# Editing a nanobody against citrate lyase acyl carrier protein

The target is the bacterial citrate lyase acyl carrier protein, a small subunit of the enzyme complex that cleaves citrate. The binder is a 114-residue nanobody.

Target sequence: MKITKTGEAGREEKGDIYVKIEPASEGTGLKIDLTSSVERLYGERIRQTILDVLEEFGVEDAHVTAIDHGALDFVIRARVEAVLTYYSREEVSI

Starting nanobody: QVQLVESGGGLVQAGGSLRLSCAASGSDFSRLVIGWYRQAPGKQRELVAAITSKGKAYYADSVKGRFTLSRDNAKNTVYLQMNSLKPEDTAVYYCNVLPFEDYWGQGTQVTVSS

This is the structural model for those sequences.
């Protein structure tokens, strides 16, 4: 999947994660800029959860900005998937 | 723009079951990630379950094994089957579209008596 436009989900609220996914040039790979209130303990896990969803959708090149305030794993997955499915380009049927 | 209408709430004894419906109109429902939230008096609204466009469901630990999400794209509806209900499940239940929850409906009240 190519990311062709910027999409966002979530809020900077307790128990939630704000996620922004932006296009990146071909060959850039996946760049994740994470800020988390629990980064020391869970930062690697949060990054891996985001990567897992991106890889499931076959995203090769993107810039992700995430601002986390203690989101549980299922919240992170839902937010990332929502961005990928809602903001994907779709040709309108006739 | 998507309009969502919650229904199916009611009063039930602990251990009982209810099935909530979230009916959508206006958008391509099959591409939406739909979340169910609940808000008990004096508490923050919390996401309890979400179902992806491909039908994969995610659950909060507090409801896992008791609640089941499903979607019927032909009817533009998401269902939340709630089994083994506990008094702690008492709340107003809302559905909304992820990525953004800009508009909330009235919700549907679920009351679980002991």
């Amino acid at each position: 999947m190519k990311i062709t436009k910027t999409g966002e989900a979530g809020r900077e609220e307790k128990g939630d994660i704000y996620v922004k996914i932006e296009p990146a040039s071909e060959g850039t790979g996946l760049k994740i800029d994470l800020t988390s209130s629990v980064e020391r303990l869970y930062g690697e896990r949060i990054r891996q959860t985001i990567l897992d969803v991106l890889e499931e959708f076959g995203v090769e090149d993107a810039h992700v900005t995430a601002i986390d305030h203690g989101a549980l794993d299922f919240v992170i997955r839902a937010r990332v998937e929502a961005v990928l499915t809602y903001y994907s380009r779709e040709e309108v049927s006739i | 723009q998507v309009q969502l209408v919650e229904s199916g709430g009611g009063l039930v004894q602990a251990g009982g079951s209810l099935r909530l419906s979230c009916a959508a109109s206006g958008s391509d429902f099959s591409r939406l990630v739909i979340g169910w939230y609940r808000q008990a008096p004096g508490k923050q609204r919390e996401l309890v379950a979400a179902i992806t466009s491909k039908g994969k469901a995610y659950y909060a630990d507090s409801v896992k094994g008791r609640f089941t999400l499903s979607r019927d794209n032909a009817k533009n509806t998401v269902y939340l089957q709630m089994n083994s209900l506990k008094p702690e499940d008492t709340a107003v239940y809302y559905c909304n579209v992820l990525p953004f929850e800009d508009y909330w409906g009235q919700g549907t009240q679920v009351t679980v008596s002991s």

The site centers on the target's helical stretch from F74 to Y87, which mixes hydrophobic and charged side chains, with a strand and loop around E8 to K14 nearby. Numbering runs sequentially along each chain, without an antibody numbering scheme.

Every structure here, and every gain or loss in binding, is a computational estimate rather than a measurement. Each candidate is compared with the parent sequence, meaning the best design up to that point. All edits are in the binder.

## F100I

Per the model, F100I probably lowers affinity for the target. This CDR3 position packs against target Y86 with either side chain. The contact survives, so the likely difference is its quality: a flat ring may suit the tyrosine better than a branched aliphatic group. F100 stays.

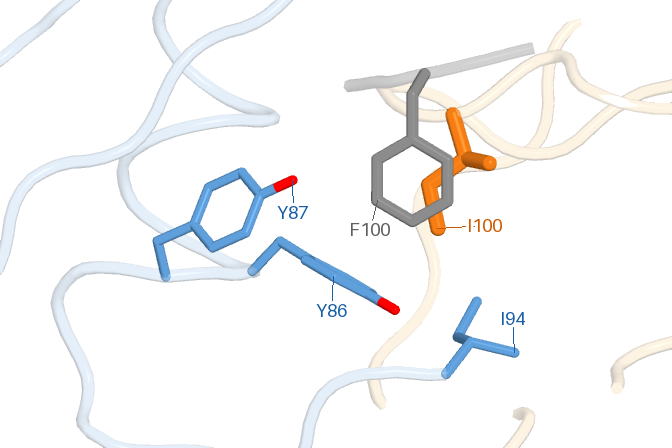
F100I near target Y86, Y87 and I94, with the old side chain in gray, the new one in orange and target residues in blue. The close-ups each come from a single predicted structure, whose polar contacts are dashed; the text follows the consensus of the predictions, so the two can differ.

## V33I, T52S and D102E

Binding is evaluated for V33I, T52S and D102E together, and the prediction drops sharply. In the parent, V33 in CDR1 rests on target A82, T52 in CDR2 meets E81, and D102 in CDR3 only grazes R11. The candidate has no reliable pose, so these conservative-looking edits can't be judged separately, and none is kept.

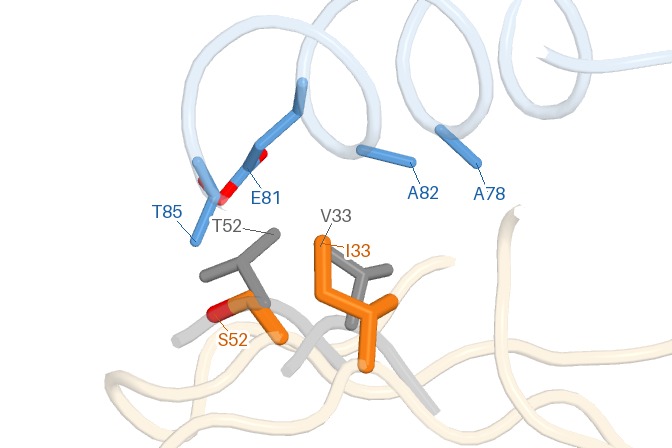
V33I and T52S near target A78, E81, A82 and T85.

## R31W

Computed for R31W: much weaker binding to the target. R31 in CDR1 only brushes target T85, yet with tryptophan the model cannot place the binder confidently. So light a contact doesn't explain the loss, though a rigid, bulky ring may be hard to accommodate here.

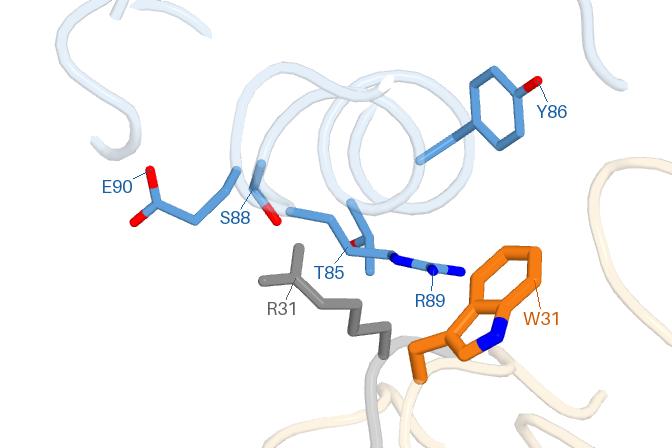
R31W near target T85, Y86, S88, R89 and E90.

## E101Q

Binding-wise, the E101Q variant is predicted to be badly impaired. E101 in CDR3 forms a salt bridge with target R79, and the glutamine version has no dependable pose. Glutamine keeps roughly the same shape without the charge, which suggests that the negative charge is what matters.

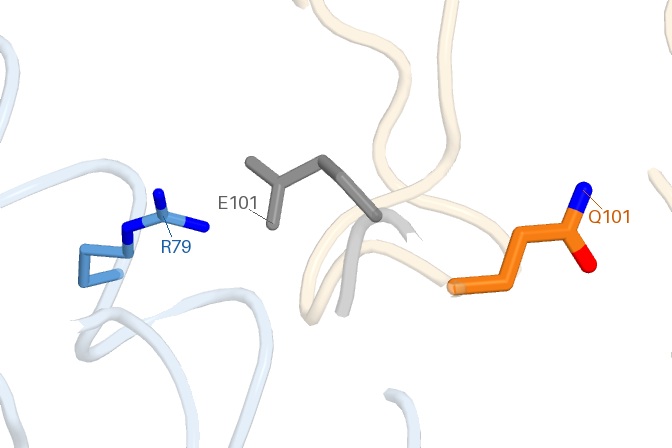
E101Q and target R79, with the variant overlaid on the parent's pose.

## V33A and F100I

The V33A, F100I form of the binder is expected to grip the target less tightly. The parent uses these positions to pack on target A82 and Y86, while the candidate's placement is uncertain. F100I is already unfavorable alone, so the cost of shrinking V33 remains unclear.

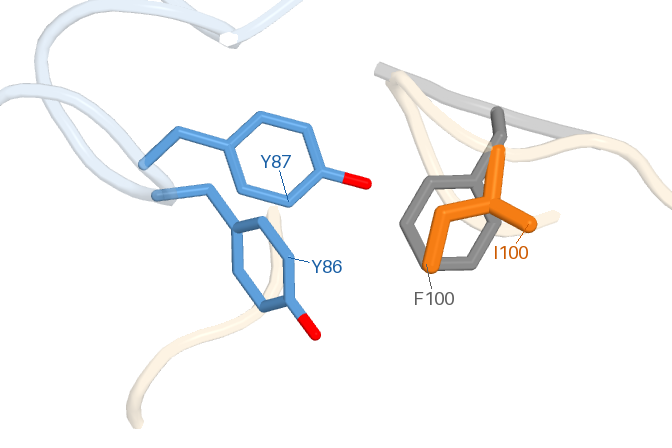
F100I beside target Y86 and Y87.

## D28Y and Y58I

Per the model, D28Y with Y58I probably lowers affinity a great deal. D28 in CDR1 has no consistent target contact, whereas Y58 in CDR2 lies against target F74 and R77. That makes Y58I the more natural suspect, but with two edits and no trustworthy pose, this is only an inference.

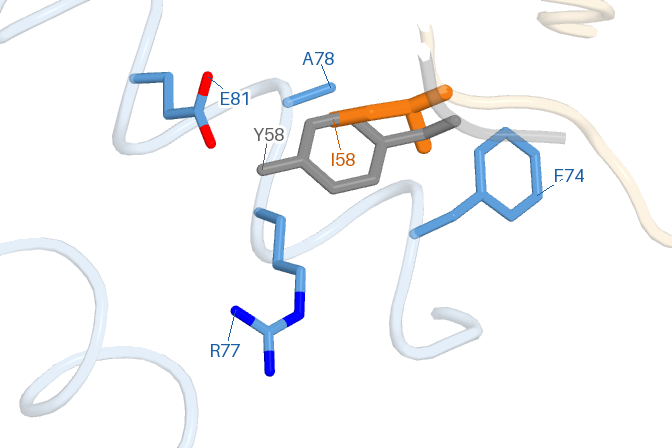
Y58I near target F74, R77, A78 and E81.

## K54S and E101R

Evaluated together, K54S and E101R hurt predicted binding severely, and no convincing pose emerges. K54 in CDR2 makes no lasting contact in the parent. E101R replaces the acidic partner of target R79 with another positive charge. Repulsion would fit the E101Q result, although K54S may contribute too.

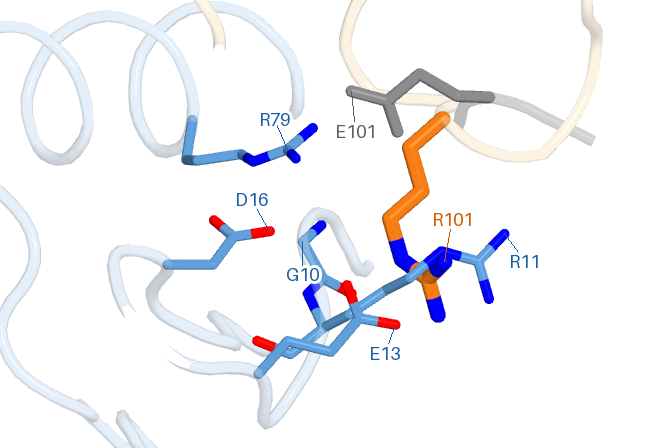
E101R near target G10, R11, E13, D16 and R79, overlaid on the parent's pose.

## P99T

Computed for P99T: tighter binding to the target. The CDR3 proline packs on target A82 and Y86, while threonine keeps A82 and trades Y86 for Y87. Removing the proline ring frees the backbone, which may let the loop settle more comfortably against the helix. This candidate becomes the parent sequence.

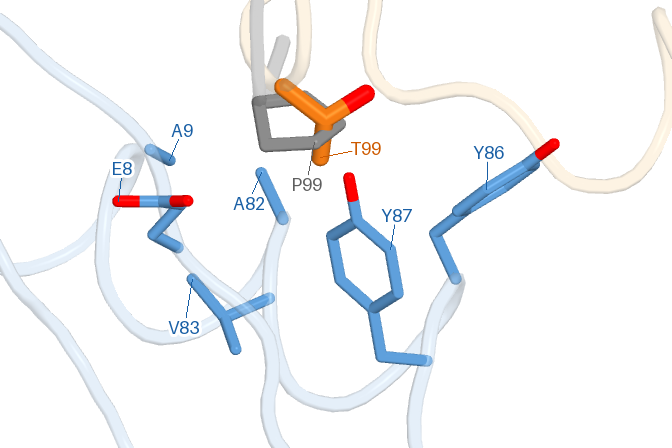
P99T near target E8, A9, A82, V83, Y86 and Y87.

## T52K

Binding-wise, the T52K variant is computed to be far worse. In this parent, T52 just touches target E81. A lysine next to a glutamate looks attractive on paper, but the model finds no reliable pose. The long side chain may simply not fit where threonine does.

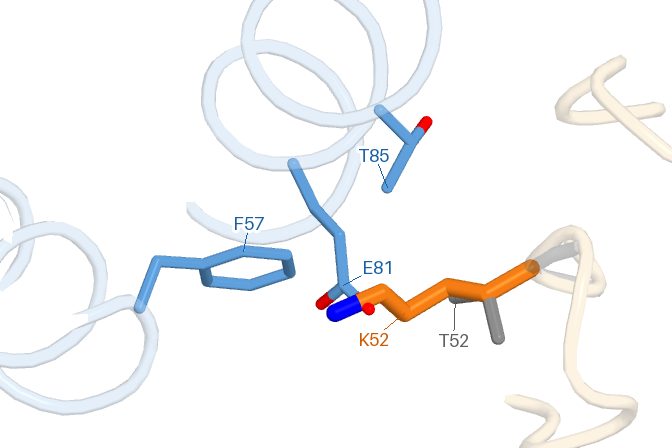
T52K near target F57, E81 and T85, overlaid on the parent's pose.

## K54G, T99A and E101D

The form carrying K54G, T99A and E101D is predicted to grip the target more tightly. Position 54 still has no stable contact. A99 packs on target A82 and Y87 as threonine does, and adds Y86 and a backbone hydrogen bond to Y87. D101 keeps the salt bridges that E101 makes with both R11 and R79 in the parent, and gains a backbone hydrogen bond to R11.

Elsewhere, binder R31 gains a backbone hydrogen bond to target T85, while V33 packs on E81 and T52 hydrogen-bonds to it. Shorter CDR3 side chains may let the whole binder sit closer, but no single edit can take the credit. All three go into the parent sequence.

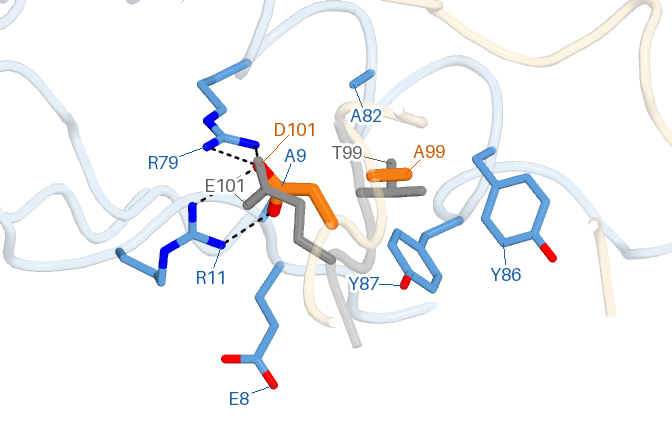
T99A and E101D near target E8, A9, R11, R79, A82, Y86 and Y87.

## A99P

Per the model, A99P probably lowers affinity. Proline still packs on target A82, Y86 and Y87, but the backbone hydrogen bond to Y87 disappears. Proline has no amide hydrogen to donate and restricts the loop, and either feature could explain that. A99 stays.

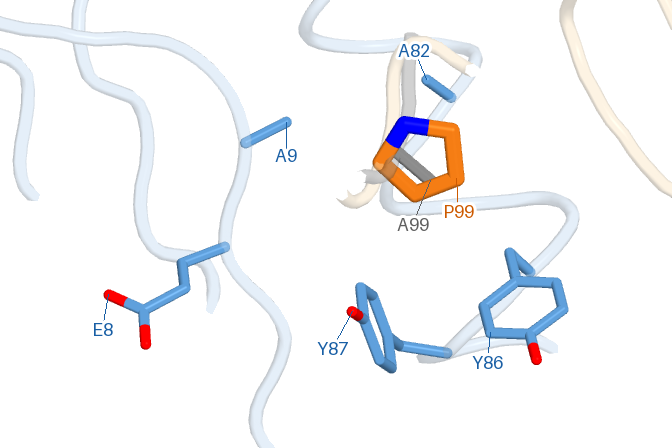
A99P near target E8, A9, A82, Y86 and Y87.

## Y59F and A99G

Evaluated as a pair, Y59F and A99G hurt predicted binding badly. Position 59 in CDR2 only skims target F74 with either ring. G99 keeps the hydrogen bond to Y87 but loses the packing on A82, Y86 and Y87. The missing methyl group and a floppier loop are plausible causes, though Y59F can't be excluded.

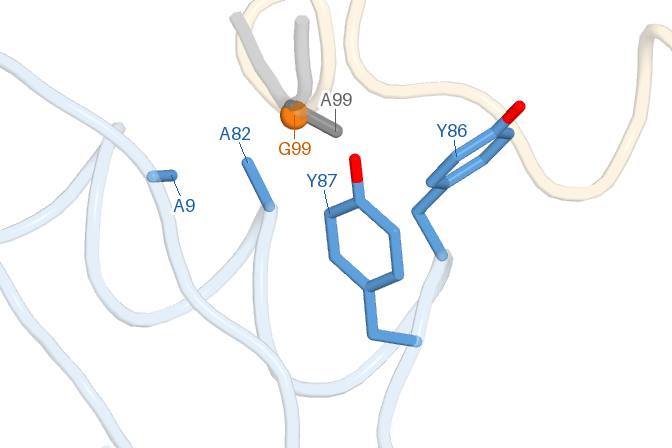
A99G near target A9, A82, Y86 and Y87.

## S53N and L98I

Computed for S53N with L98I: weaker binding. Locally, both seem to add something. In CDR2, N53 packs on target T85, which serine hardly reaches. In CDR3, I98 keeps leucine's A78 contact and backbone hydrogen bond to R79, and adds packing on R79 and A82.

However, binder R31 loses its hydrogen bond to T85, and V33 and T52 lose their packing and hydrogen bond with E81. The local gains seem to come at the expense of the wider fit, so neither edit is kept.

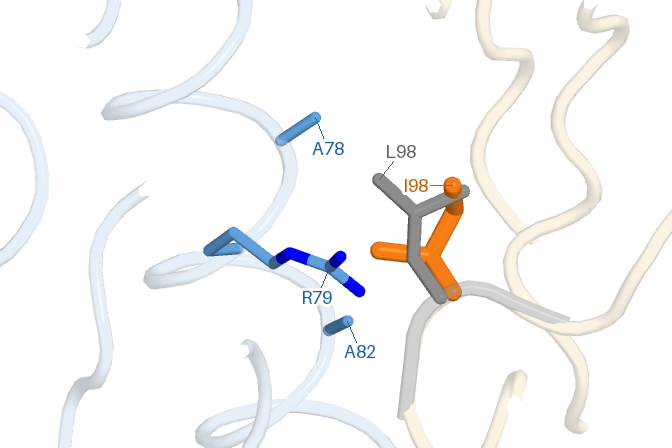
L98I beside target A78, R79 and A82.

## R31K and Y58L

Binding-wise, the R31K, Y58L variant is predicted to be improved. K31 keeps the backbone hydrogen bond to target T85 but gives up arginine's packing and hydrogen bond with Y86. L58 keeps tyrosine's packing on F74 and A78 and drops R77. Meanwhile, binder S53 now packs on T85.

The edited residues touch less of the target, so the contacts don't readily explain the gain. Leucine may simply suit the hydrophobic F74 and A78 patch, but neither edit is tested alone. Both join the parent sequence.

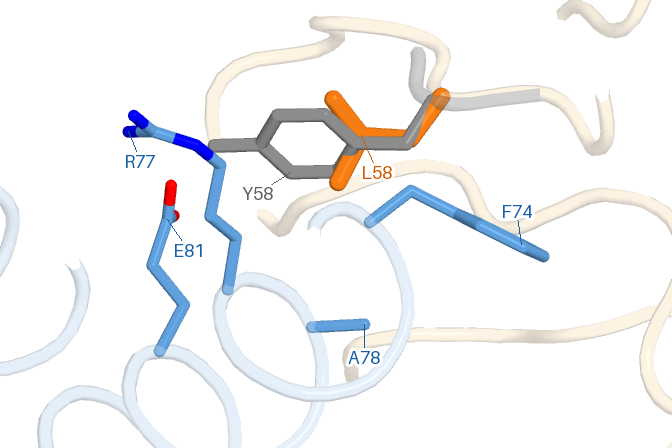
Y58L near target F74, R77, A78 and E81.

## A50D, S53T and L98F

The A50D, S53T, L98F form is expected to grip the target far less tightly. It also adopts a different pose. In CDR2, A50 lightly touches target A78, whereas D50 packs and forms a salt bridge with R45, and T53 loses serine's contact with T85. F98 abandons A78 and R79 for Y42, R45, I46, L72, D73 and I76.

A charge and a larger ring near little A78 may be incompatible with the original fit. The new contacts apparently don't compensate, and the parent stands.

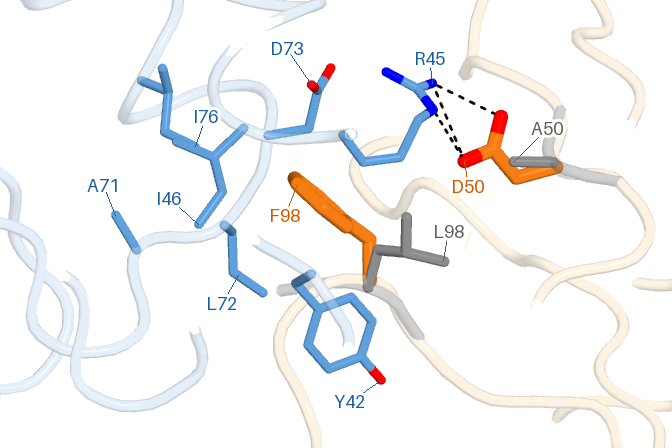
L98F and A50D near target Y42, R45, I46, A71, L72, D73 and I76, with the two binders superimposed.

## L98D

Per the model, L98D probably lowers affinity drastically. L98 covers target A78 and makes a backbone hydrogen bond to R79, while the aspartate version can't be placed with confidence. Even with an arginine nearby, this position seems to need a hydrophobic side chain, perhaps because burying a carboxylate against alanine is costly.

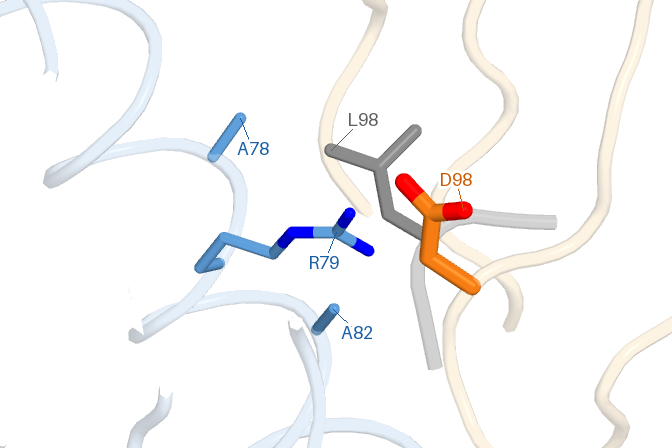
L98D near target A78, R79 and A82, overlaid on the parent's pose.

## L58Y, A99P and D101P

Evaluated together, L58Y, A99P and D101P greatly hurt predicted binding, leaving no credible pose. L58Y restores tyrosine at the target's F74 and A78 patch, and A99P is already unfavorable alone. D101P removes the charge that pairs with R11 and R79 and further constrains CDR3. The loss fits earlier results but can't be divided among the edits.

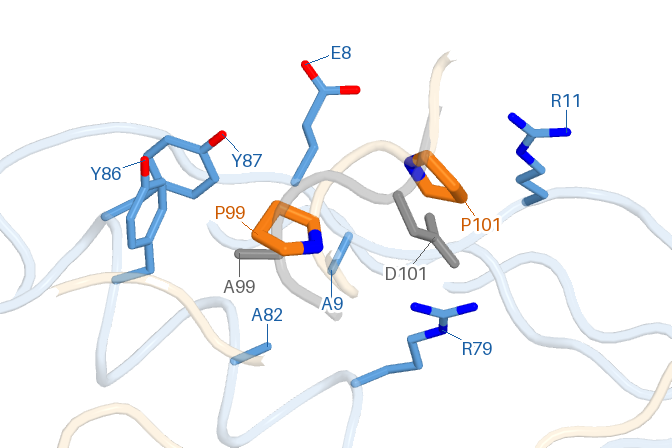
A99P and D101P near target E8, A9, R11, R79, A82, Y86 and Y87.

## A99L

Computed for A99L: weaker binding to the target. Leucine keeps the packing on target A82, Y86 and Y87 and also reaches V83, but loses the backbone hydrogen bond to Y87. Its extra bulk probably holds the backbone too far away, so alanine stays.

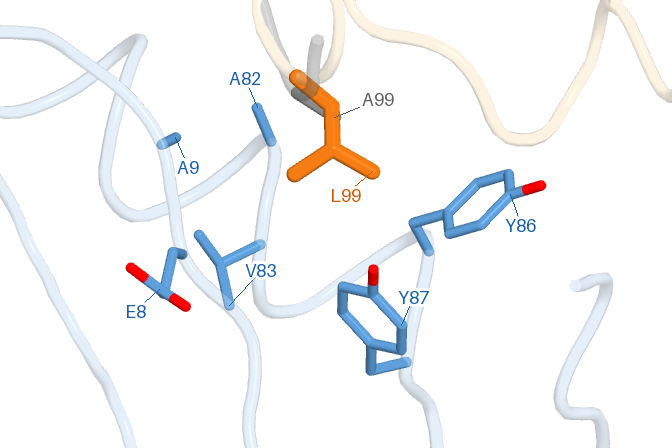
A99L near target E8, A9, A82, V83, Y86 and Y87.

## What the predictions favor for this target

The best design overall is the R31K, Y58L candidate, which differs from the start by R31K, K54G, Y58L, P99A and E101D. It is predicted to bind far better than the starting nanobody, with a confidently modelled interface.

Final sequence: QVQLVESGGGLVQAGGSLRLSCAASGSDFSKLVIGWYRQAPGKQRELVAAITSGGKALYADSVKGRFTLSRDNAKNTVYLQMNSLKPEDTAVYYCNVLAFDDYWGQGTQVTVSS

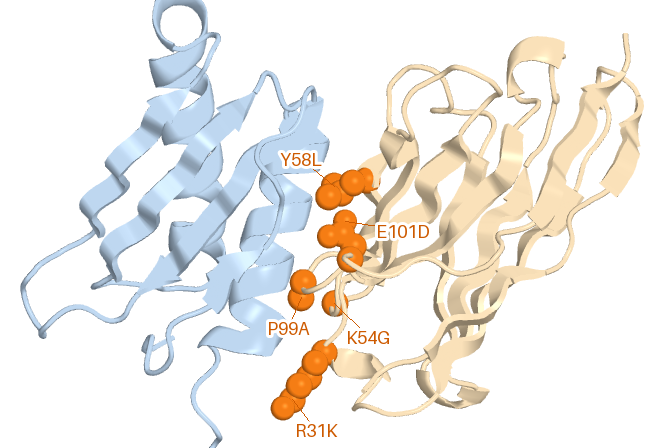
The final complex, with the target in pale blue, the binder in pale orange and side chains that differ from the start as orange spheres.

The clearest preferences are in CDR3. The predictions favor leucine at 98 over target A78, and phenylalanine at 100 against Y86. Between them, alanine at 99 is large enough to pack on A82, Y86 and Y87, yet small enough to allow the backbone hydrogen bond to Y87. Position 101 calls for an acid, aspartate in the best design, to pair with target R11 and R79.

Around that loop, binder L47, L58 and A60 form a hydrophobic cover for target F74, and L32 adds packing on Y86. Compact V33, T52 and S53 follow the helix along E81, A82 and T85. K31 makes a backbone hydrogen bond to T85, and framework Q44 bonds to the backbone of target K14. Several of these positions are never edited alone, or at all, so their preferences are less certain.

The predictions argue against removing the charge at 101, adding an acid at 98, or placing proline or leucine at 99. They also disfavor isoleucine at 100, tryptophan at 31 and lysine at 52. Above all, they favor keeping the close fit along the helix, since extra packing that costs existing hydrogen bonds comes out worse here.